# Replacing residues in a nanobody against a DUF3892 protein

The target is a DUF3892 domain-containing protein from Paenibacillaceae, possibly a single domain of it: MIRIFRSTDQLEAIEFADTDAVTIQQIIKFTGKGVTLDYDADGSDRVGIKKDAKSVVLANLGQFIYKTSSNELGVCDYEYLASSC

The starting binder is a nanobody, numbered sequentially along its chain rather than by an antibody scheme: DVQLVESGGGLVNPGGSLRLSCAASGRHASVKSIGWFRQAPGKEREFVVAIKLNGDTHDAVSLEGRFTISRDNAKNTVYLQINSLRPEDTAVYYCASRKWIYDGYPFYENDVDYWGQGTLVTVSS

Predicted complex (target, then binder):
Amino acid sequence: MIRIFRSTDQLEAIEFADTDAVTIQQIIKFTGKGVTLDYDADGSDRVGIKKDAKSVVLANLGQFIYKTSSNELGVCDYEYLASSC
Amino acid sequence: DVQLVESGGGLVNPGGSLRLSCAASGRHASVKSIGWFRQAPGKEREFVVAIKLNGDTHDAVSLEGRFTISRDNAKNTVYLQINSLRPEDTAVYYCASRKWIYDGYPFYENDVDYWGQGTLVTVSS
Repeated sequence: MIRIFRSTDQLEAIEFADTDAVTIQQIIKFTGKGVTLDYDADGSDRVGIKKDAKSVVLANLGQFIYKTSSNELGVCDYEYLASSC
Repeated sequence: DVQLVESGGGLVNPGGSLRLSCAASGRHASVKSIGWFRQAPGKEREFVVAIKLNGDTHDAVSLEGRFTISRDNAKNTVYLQINSLRPEDTAVYYCASRKWIYDGYPFYENDVDYWGQGTLVTVSS
């Protein structure tokens, strides 16, 4: 689900809430990029977003993928978005 | 890792039909793109058809709509229906998948990360 936070700069962000098909489709639409599903050593799910041919942005379950006004992608926790924006 | 197992190949007369199956297993296999390629004797492997996560399909224009792909999400299985078979359809048919999940992008062979073993379709001449 895409969410808007208030700050000195307006950011759009989407939560990597689960690995359901709808969630993955929404992340693809939001980023406009290819995504992959991976896992860390603990077996926890992780999504990779193909920023460009050599760069991947990684998000763990529960993190947010955000997009700046210049269309740069980043990842952060909800608390950071809620408190810093 | 995704594992892909094809089945359903065989010998068929021209004008006949076959239904191929690709059973996918492994972590997150249900959200991966699945496509079919084929390789006729002495030829390069070529794209046939793919199905996106949203259910939309894309096929090679040269196949004239004779190839239909569908997905059974409950069984994590993709089906390839081949109708009006011609001798030039004789090939080993491969199920294919890739690590990267795209919307709208063509399914290029160089992007494939996971291949099945293949199933042979022979159309009598």

Nothing here has been measured in a lab: all structures and effects on binding are computed predictions.

## Trp100 to Asp

The first mutant changes Trp100, in the binder's CDR3 loop, to Asp. In the parent, which is the best design so far, this tryptophan lies against the target's Gly34, Val35, Thr36, Lys50 and Val56, a patch made mostly of strand residues.

For the Asp variant, the predicted strength of binding shrinks sharply. The mutant has no reliable modelled position on the target, so its contacts cannot be read. A short, charged side chain probably cannot cover the surface that the broad indole ring does, even with Lys50 nearby to offset the charge.

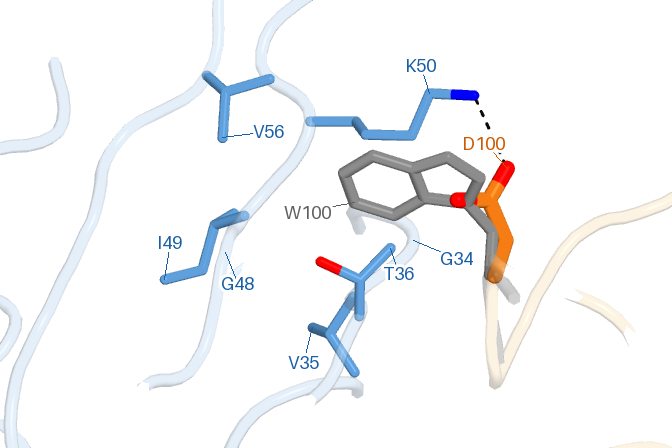
Trp100 to Asp, with the old side chain in gray, the new one in orange and target residues in blue, including Gly34, Val35, Thr36, Lys50 and Val56. Dashes in these pictures mark polar contacts in a single prediction; a bond that most other predictions lack is treated as absent in the text.

## Val31 to Ala

Val31, in the binder's CDR1, rests against Ala21 on a target helix. Changing it to Ala removes both methyl branches.

The predicted effect on the pairing with the target is unfavorable. No dependable pose emerges, but a plausible reading is that alanine is too short to keep a snug nonpolar contact with a partner as small as Ala21.

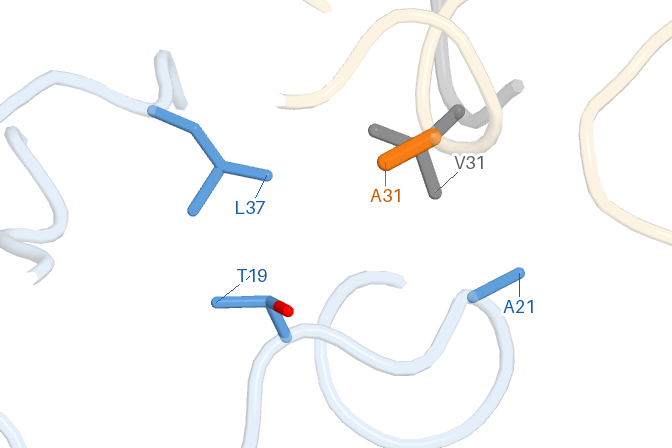
Val31 to Ala, near the target's Thr19, Ala21 and Leu37.

## Trp100 to Ile

Changing the binder's Trp100 to Ile offers a branched hydrocarbon to the patch around the target's Val35, Thr36 and Val56.

In the prediction, Ile appears detrimental to binding, though less so than Asp. The placement of the binder is again uncertain. Being hydrophobic seems insufficient here, perhaps because isoleucine lacks the reach and flat face of tryptophan.

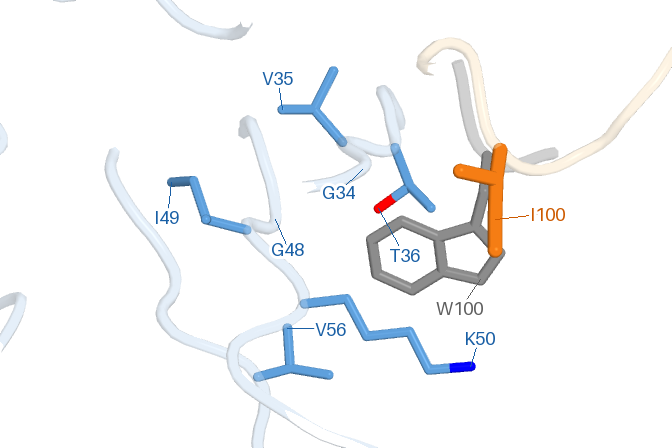
Trp100 to Ile, with the target's Gly34 to Thr36, Lys50 and Val56.

## Trp100 to Tyr

Trp100 to Tyr keeps the binder aromatic where it spans the target's Gly34 through Thr36, Lys50 and Val56.

With this replacement, the binder is expected to bind the target less readily. There is no trustworthy pose to inspect, but the result suggests that tyrosine's single ring is an incomplete substitute for the larger fused pair.

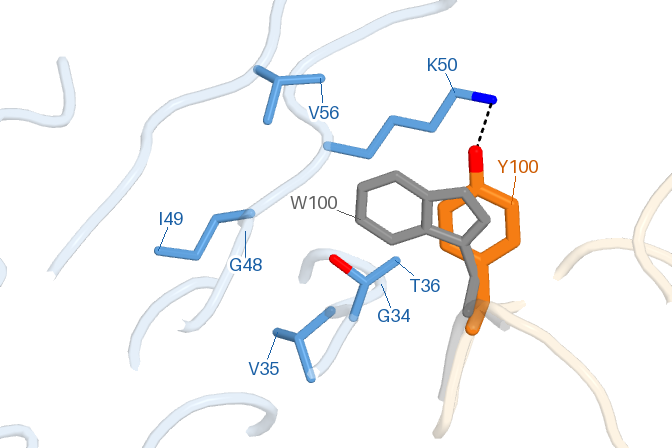
Trp100 to Tyr, beside target residues including Val35, Thr36, Lys50 and Val56.

## Tyr102 to Arg

Further along CDR3, the binder's Tyr102 lies on Gly34 in a target loop. Tyr102 to Arg trades the ring for a flexible, positively charged chain.

The computed verdict is that binding worsens, and the way the mutant docks is unresolved. Glycine has no side chain and leaves its backbone exposed, so a rigid, flat ring may settle on it better than arginine can.

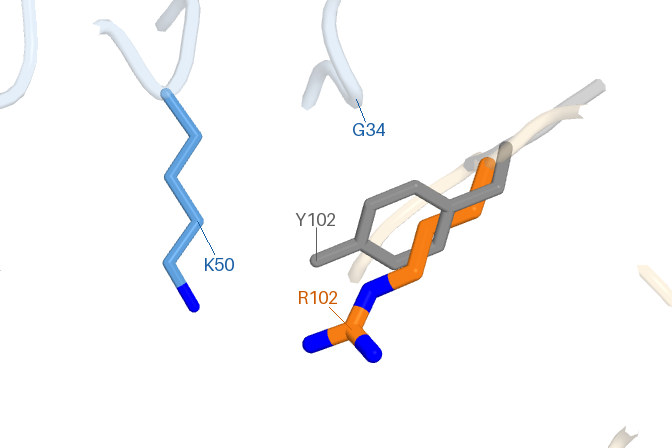
Tyr102 to Arg, next to the target's Gly34 and Lys50.

## Tyr102 to Leu

Changing the binder's Tyr102 to Leu puts an uncharged, branched side chain in place of the ring over the target's Gly34.

Predicted binding strength falls for the Leu variant, which also lacks a convincing pose. Since a neutral residue loses ground too, charge is unlikely to be the whole story for Arg. Both lack the aromatic ring.

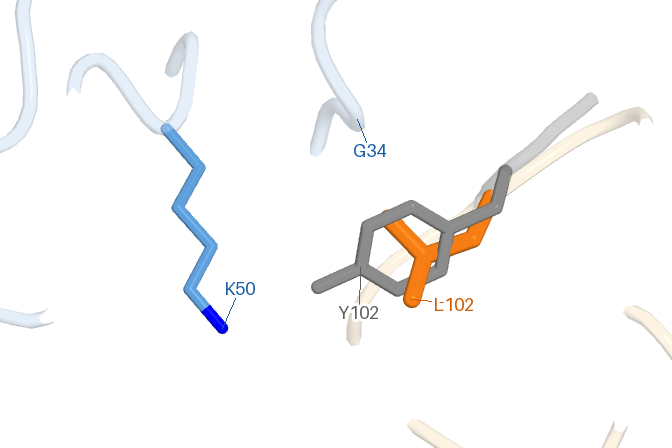
Tyr102 to Leu, with Gly34 and Lys50 of the target.

## Trp100 to Ser

Trp100 to Ser leaves the binder with a small hydroxyl side chain where the indole meets the target's Gly34 through Thr36, Lys50 and Val56.

Against this target, the replacement is predicted to be strongly unfavorable, and no clear binding arrangement is found. The small, polar Ser and Asp cost more than Ile and Tyr on this parent, consistent with a need for broad nonpolar coverage.

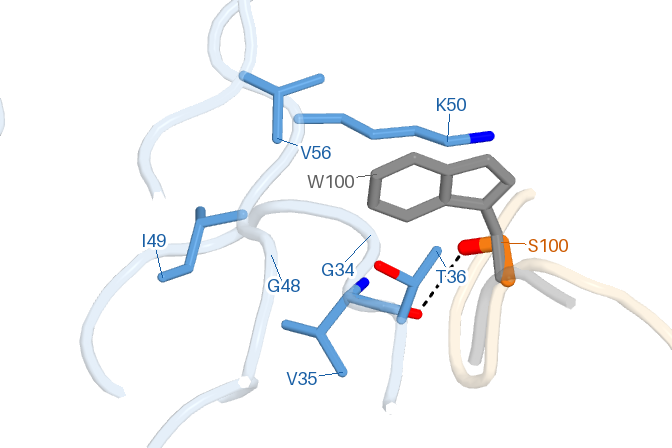
Trp100 to Ser, facing the target's Gly34 to Thr36, Gly48 to Lys50 and Val56.

## Ser30 to His

Ser30, in the binder's CDR1, makes no lasting contact with the target. This mutant changes it to His, which is longer and can donate or accept hydrogen bonds.

The replacement appears beneficial to modelled binding, and the mutant becomes the parent. His30 forms a hydrogen bond to the backbone of Thr19 in a target loop, while the binder's His28 stops resting on that threonine. Histidine probably spans a gap that serine cannot, and the new bond seems to outweigh the lost contact.

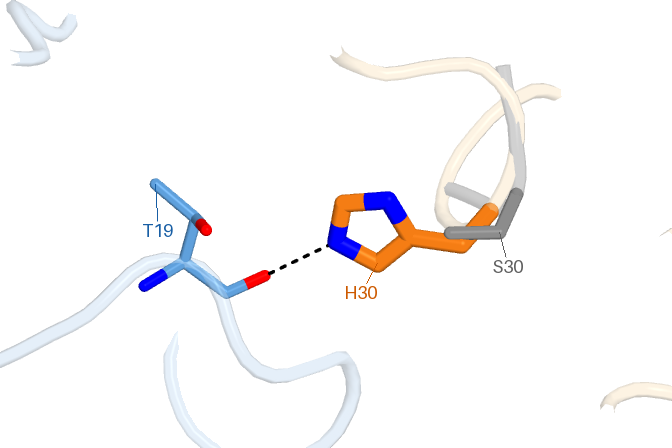
Ser30 to His, beside the target's Thr19.

## Lys32 to Arg

The binder's Lys32, also in CDR1, only grazes the target's Thr36. Lys32 to Arg keeps the positive charge and spreads it over a wider tip.

The mutant is predicted to bind the target about as before, so the parent keeps Lys32. Arg32 brushes both Thr36 and Leu37, but such glancing contact probably contributes little with either side chain.

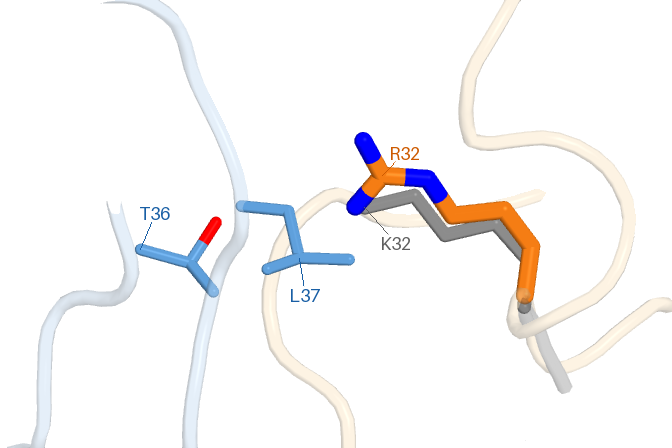
Lys32 to Arg, near the target's Thr36 and Leu37.

## Leu53 to Met

Leu53, in the binder's CDR2, sits against Ala21, Ile24 and Gln25 on the target helix, and a backbone hydrogen bond links it to Gln25. Here it is changed to Met.

Predicted binding holds steady, and Leu53 stays. Methionine covers the same residues, although the hydrogen bond is gone. This helix face seems to accept either medium-sized hydrophobic side chain, suggesting that the packing matters more than that bond.

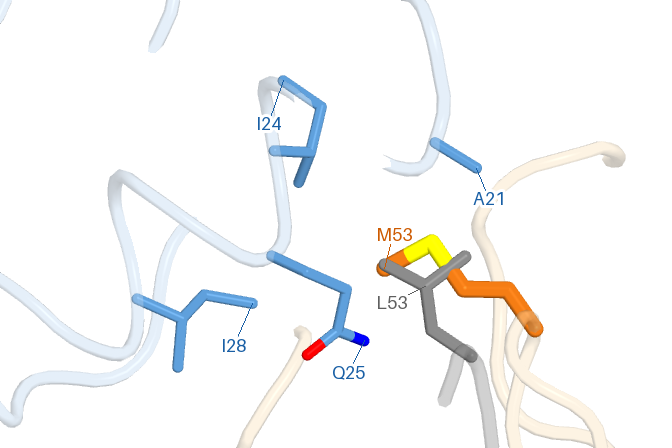
Leu53 to Met, against the target's Ala21, Ile24, Gln25 and Ile28.

## Val31 to Trp

In the current parent, the binder's Val31 touches both Ala21 and Ile24 of the target. Val31 to Trp adds a great deal of bulk there.

For the Trp variant, computed binding weakens. Trp31 leaves the helix for the target's Leu37, and other contacts shift. The binder's His30 loses its bond to Thr19, His28 comes off Asp38 and Ile101 no longer packs against Val35, while Trp100 picks up Ile49. Together with the Ala result, this suggests a space that fits something close to valine in size.

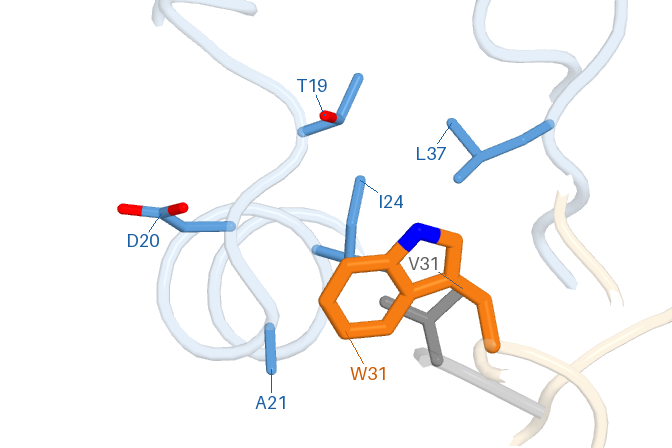
Val31 to Trp, among the target's Thr19, Asp20, Ala21, Ile24 and Leu37.

## Ile101 to Tyr

Ile101, in the binder's CDR3, contacts the target's helical Ile28 and strand residue Val35. It also forms a backbone-to-backbone hydrogen bond with Val35. This mutant changes it to Tyr.

The modelled effect is strongly unfavorable. The backbone bond survives, but the side chain gives up Ile28 and Val35 for Ile24, and the binder's Leu53 loses its hydrogen bond to Gln25. The long, rigid ring probably cannot fit between helix and strand as compact isoleucine does.

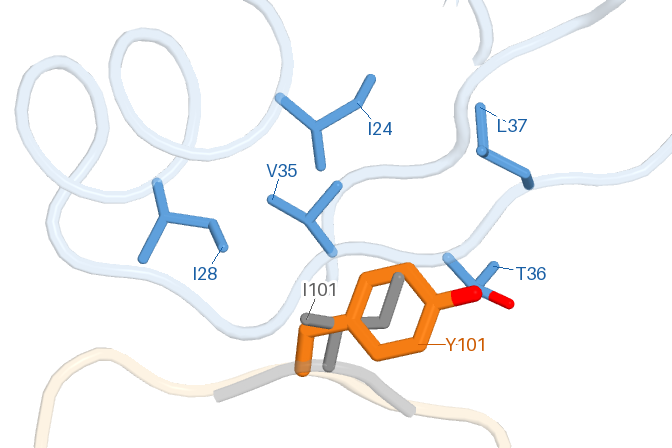
Ile101 to Tyr, with the target's Ile24, Ile28 and Val35 to Leu37.

## Tyr102 to Leu, with His30 present

Tyr102 to Leu is now made in the parent carrying His30, where the binder's tyrosine still lies on the target's Gly34.

The replacement appears highly detrimental to predicted binding. This time contacts can be read, and Leu102 still touches Gly34, so they do not explain the drop. One possibility is that the ring covers the backbone more effectively, and another is that it helps CDR3 hold its shape.

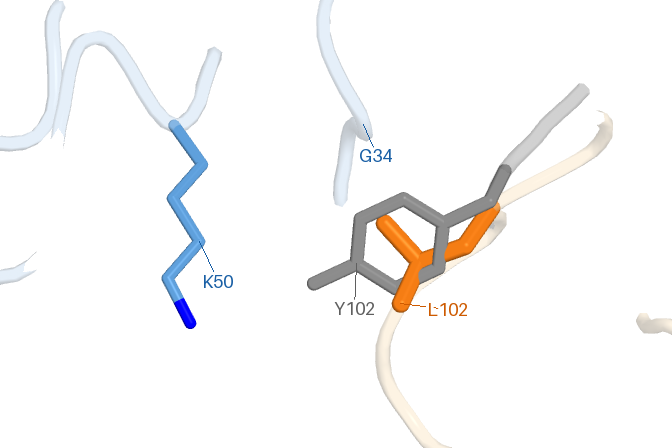
Tyr102 to Leu in the His30 parent, near the target's Gly34 and Lys50.

## Trp100 to Tyr, with His30 present

Trp100 to Tyr is also repeated in this parent, whose tryptophan covers the target's Gly34 through Thr36, Lys50 and Val56.

The binder is now expected to bind much less readily. Tyr100 keeps the other partners but misses Val56, and the binder's Lys99 loses its backbone hydrogen bond to Thr36. New contacts, from the binder's Ile101 to Ile24 and Leu37 and from its Tyr102 to Ile28, do not make up the loss. Tryptophan's size may both fill the patch and keep CDR3 aligned along the strand.

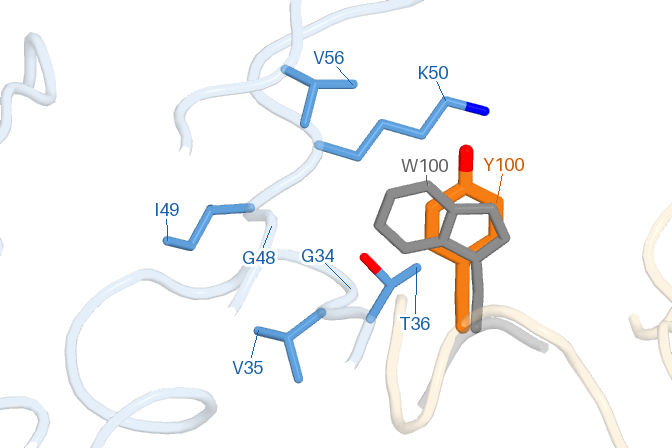
Trp100 to Tyr in the His30 parent, with target residues including Thr36, Lys50 and Val56.

## Arg27 to Trp

Arg27, in the binder's CDR1, lies against the target's Tyr39, hydrogen bonds to the backbone of Gly43 and forms a salt bridge with Asp45. It is changed here to Trp.

The verdict from the prediction is weaker binding. Trp27 still meets Tyr39 but makes neither polar interaction, and the binder's His28 shifts from Asp38 to Thr19. This acidic part of the target probably rewards arginine for supplying positive charge and hydrogen bond donors along with packing.

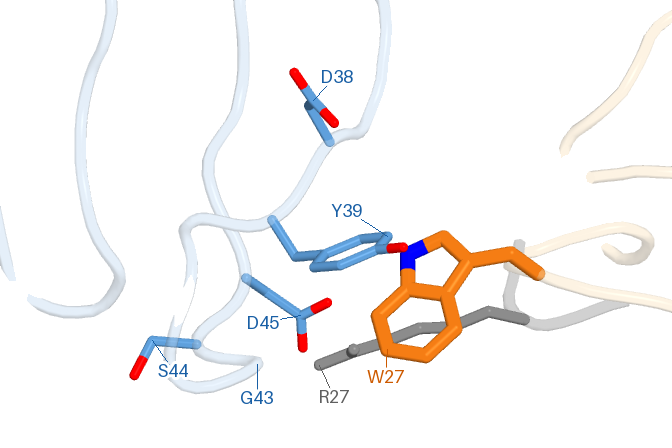
Arg27 to Trp, near the target's Asp38, Tyr39, Gly43, Ser44 and Asp45.

## Gly104 to Asp

Gly104, in the binder's CDR3, has no persistent contact with the target. Gly104 to Asp adds a negative charge and restricts the backbone.

Predicted binding strength grows for the Asp variant, which becomes the parent. Asp104 makes no stable contact either, so the interface offers no direct explanation. A less flexible loop or a more suitable overall charge could be responsible.

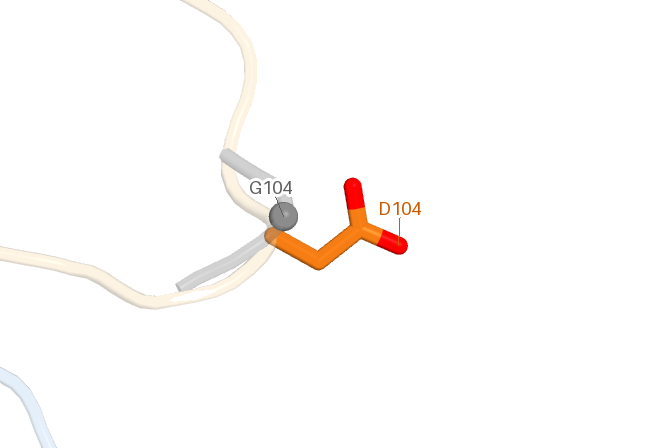
Gly104 to Asp, with no target residue close enough to be drawn.

## Lys99 to Arg

The binder's Lys99, in CDR3, is joined to the target's Thr36 by a backbone hydrogen bond. Lys99 to Arg exchanges one long, basic side chain for another.

The replacement has essentially no predicted effect, and the parent keeps Lys99. Arg99 makes the same bond, as might be expected for a backbone interaction when the side chains are so similar.

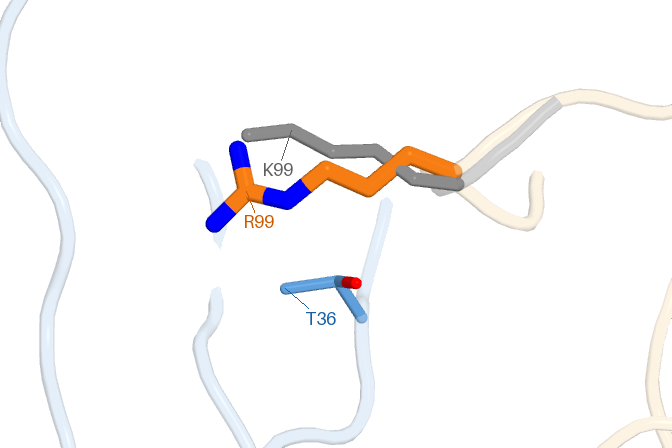
Lys99 to Arg, beside the target's Thr36.

## His30 to Ser

His30 to Ser restores the binder's original residue in the parent that now carries Asp104. The histidine being removed bonds to the backbone of the target's Thr19.

The reversal appears detrimental to computed binding, so His30 stays. Ser30 has no lasting hold on the target, and the binder's His28 moves off Asp38 and onto Thr19. Seeing the effect in both directions supports a role for His30, through its own bond and perhaps through the placement of His28.

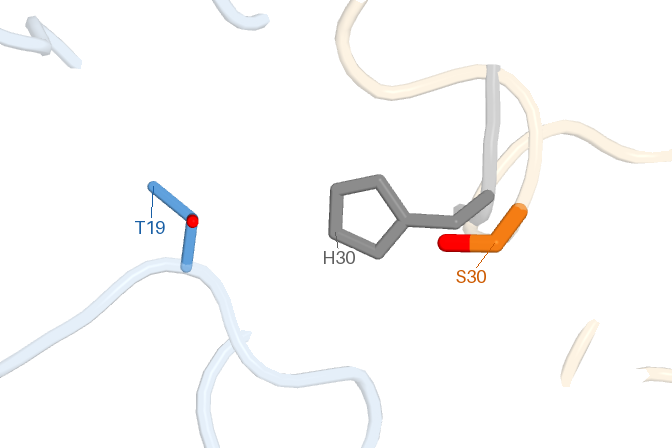
His30 to Ser, next to the target's Thr19.

## Lys52 to Leu

Lys52 sits in the binder's CDR2, beside Leu53, without consistently touching the target. Lys52 to Leu replaces its positive charge with a nonpolar group.

The mutant is predicted to bind the target more readily and is carried forward. Leu52 makes no regular target contact, but in CDR3, Lys99 now packs against the target's Thr36 and Asp103 regains a contact with Ile28 seen in the starting design. The benefit therefore looks indirect, possibly arising from how the binder's loops settle against one another.

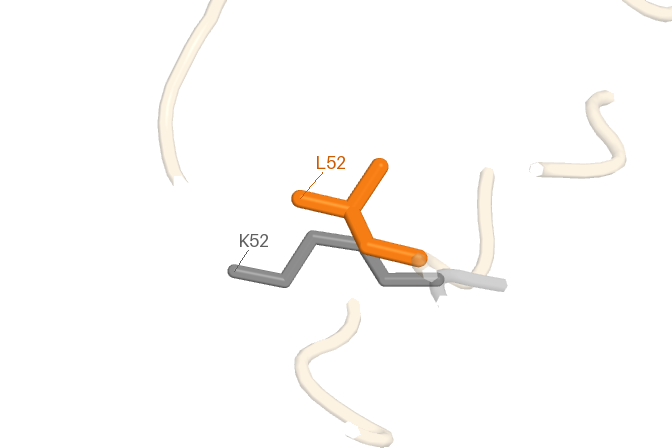
Lys52 to Leu, with no target residue near enough to show.

## The resulting design

The best design overall combines Ser30 to His, Gly104 to Asp and Lys52 to Leu. It is predicted to bind far better than the starting nanobody, and its interface is modelled with confidence.

Its sequence is: DVQLVESGGGLVNPGGSLRLSCAASGRHAHVKSIGWFRQAPGKEREFVVAILLNGDTHDAVSLEGRFTISRDNAKNTVYLQINSLRPEDTAVYYCASRKWIYDDYPFYENDVDYWGQGTLVTVSS

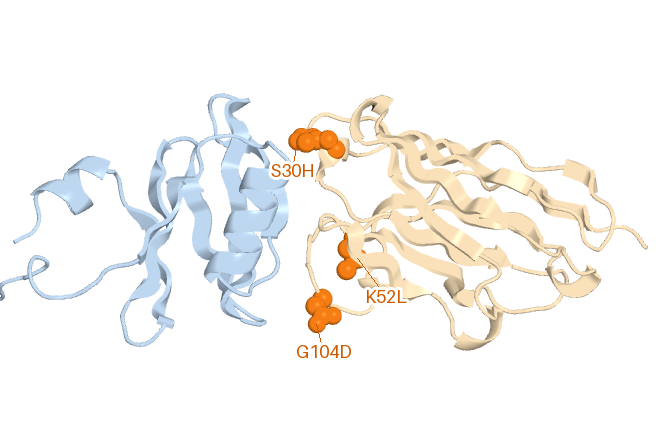
The whole final complex, with the target in pale blue, the binder in pale orange and the side chains that differ from the start as orange spheres.

## What this target wants from a binder

The predictions favor a CDR3 that follows the target's strand, with backbone hydrogen bonds from binder positions 99 and 101 to Thr36 and Val35. They favor tryptophan at 100 to cover the patch from Gly34 to Val56, compact isoleucine at 101 between Ile28 and Val35, and tyrosine's flat ring at 102 over Gly34. Lys and Arg do about equally well at 99, as they do at the peripheral position 32.

Against the target helix, the predictions favor moderately sized hydrophobic residues, with valine at binder position 31 and leucine or methionine at 53. The polar contacts of CDR1 call for arginine at 27, paired with the target's Asp45 and Gly43, and histidine at 30, reaching the backbone of Thr19. The binder's His28 also bonds to Asp45 and lies along Leu37 through Tyr39, though it was never varied. Away from direct contact, Leu52 and Asp104 are favored for reasons that remain uncertain.

The changes to avoid, on these predictions, are shrinking Trp100, removing the ring at 102, putting a bulky aromatic at 31 or 101, trimming Val31 to alanine, and giving up the polar interactions of Arg27 or His30.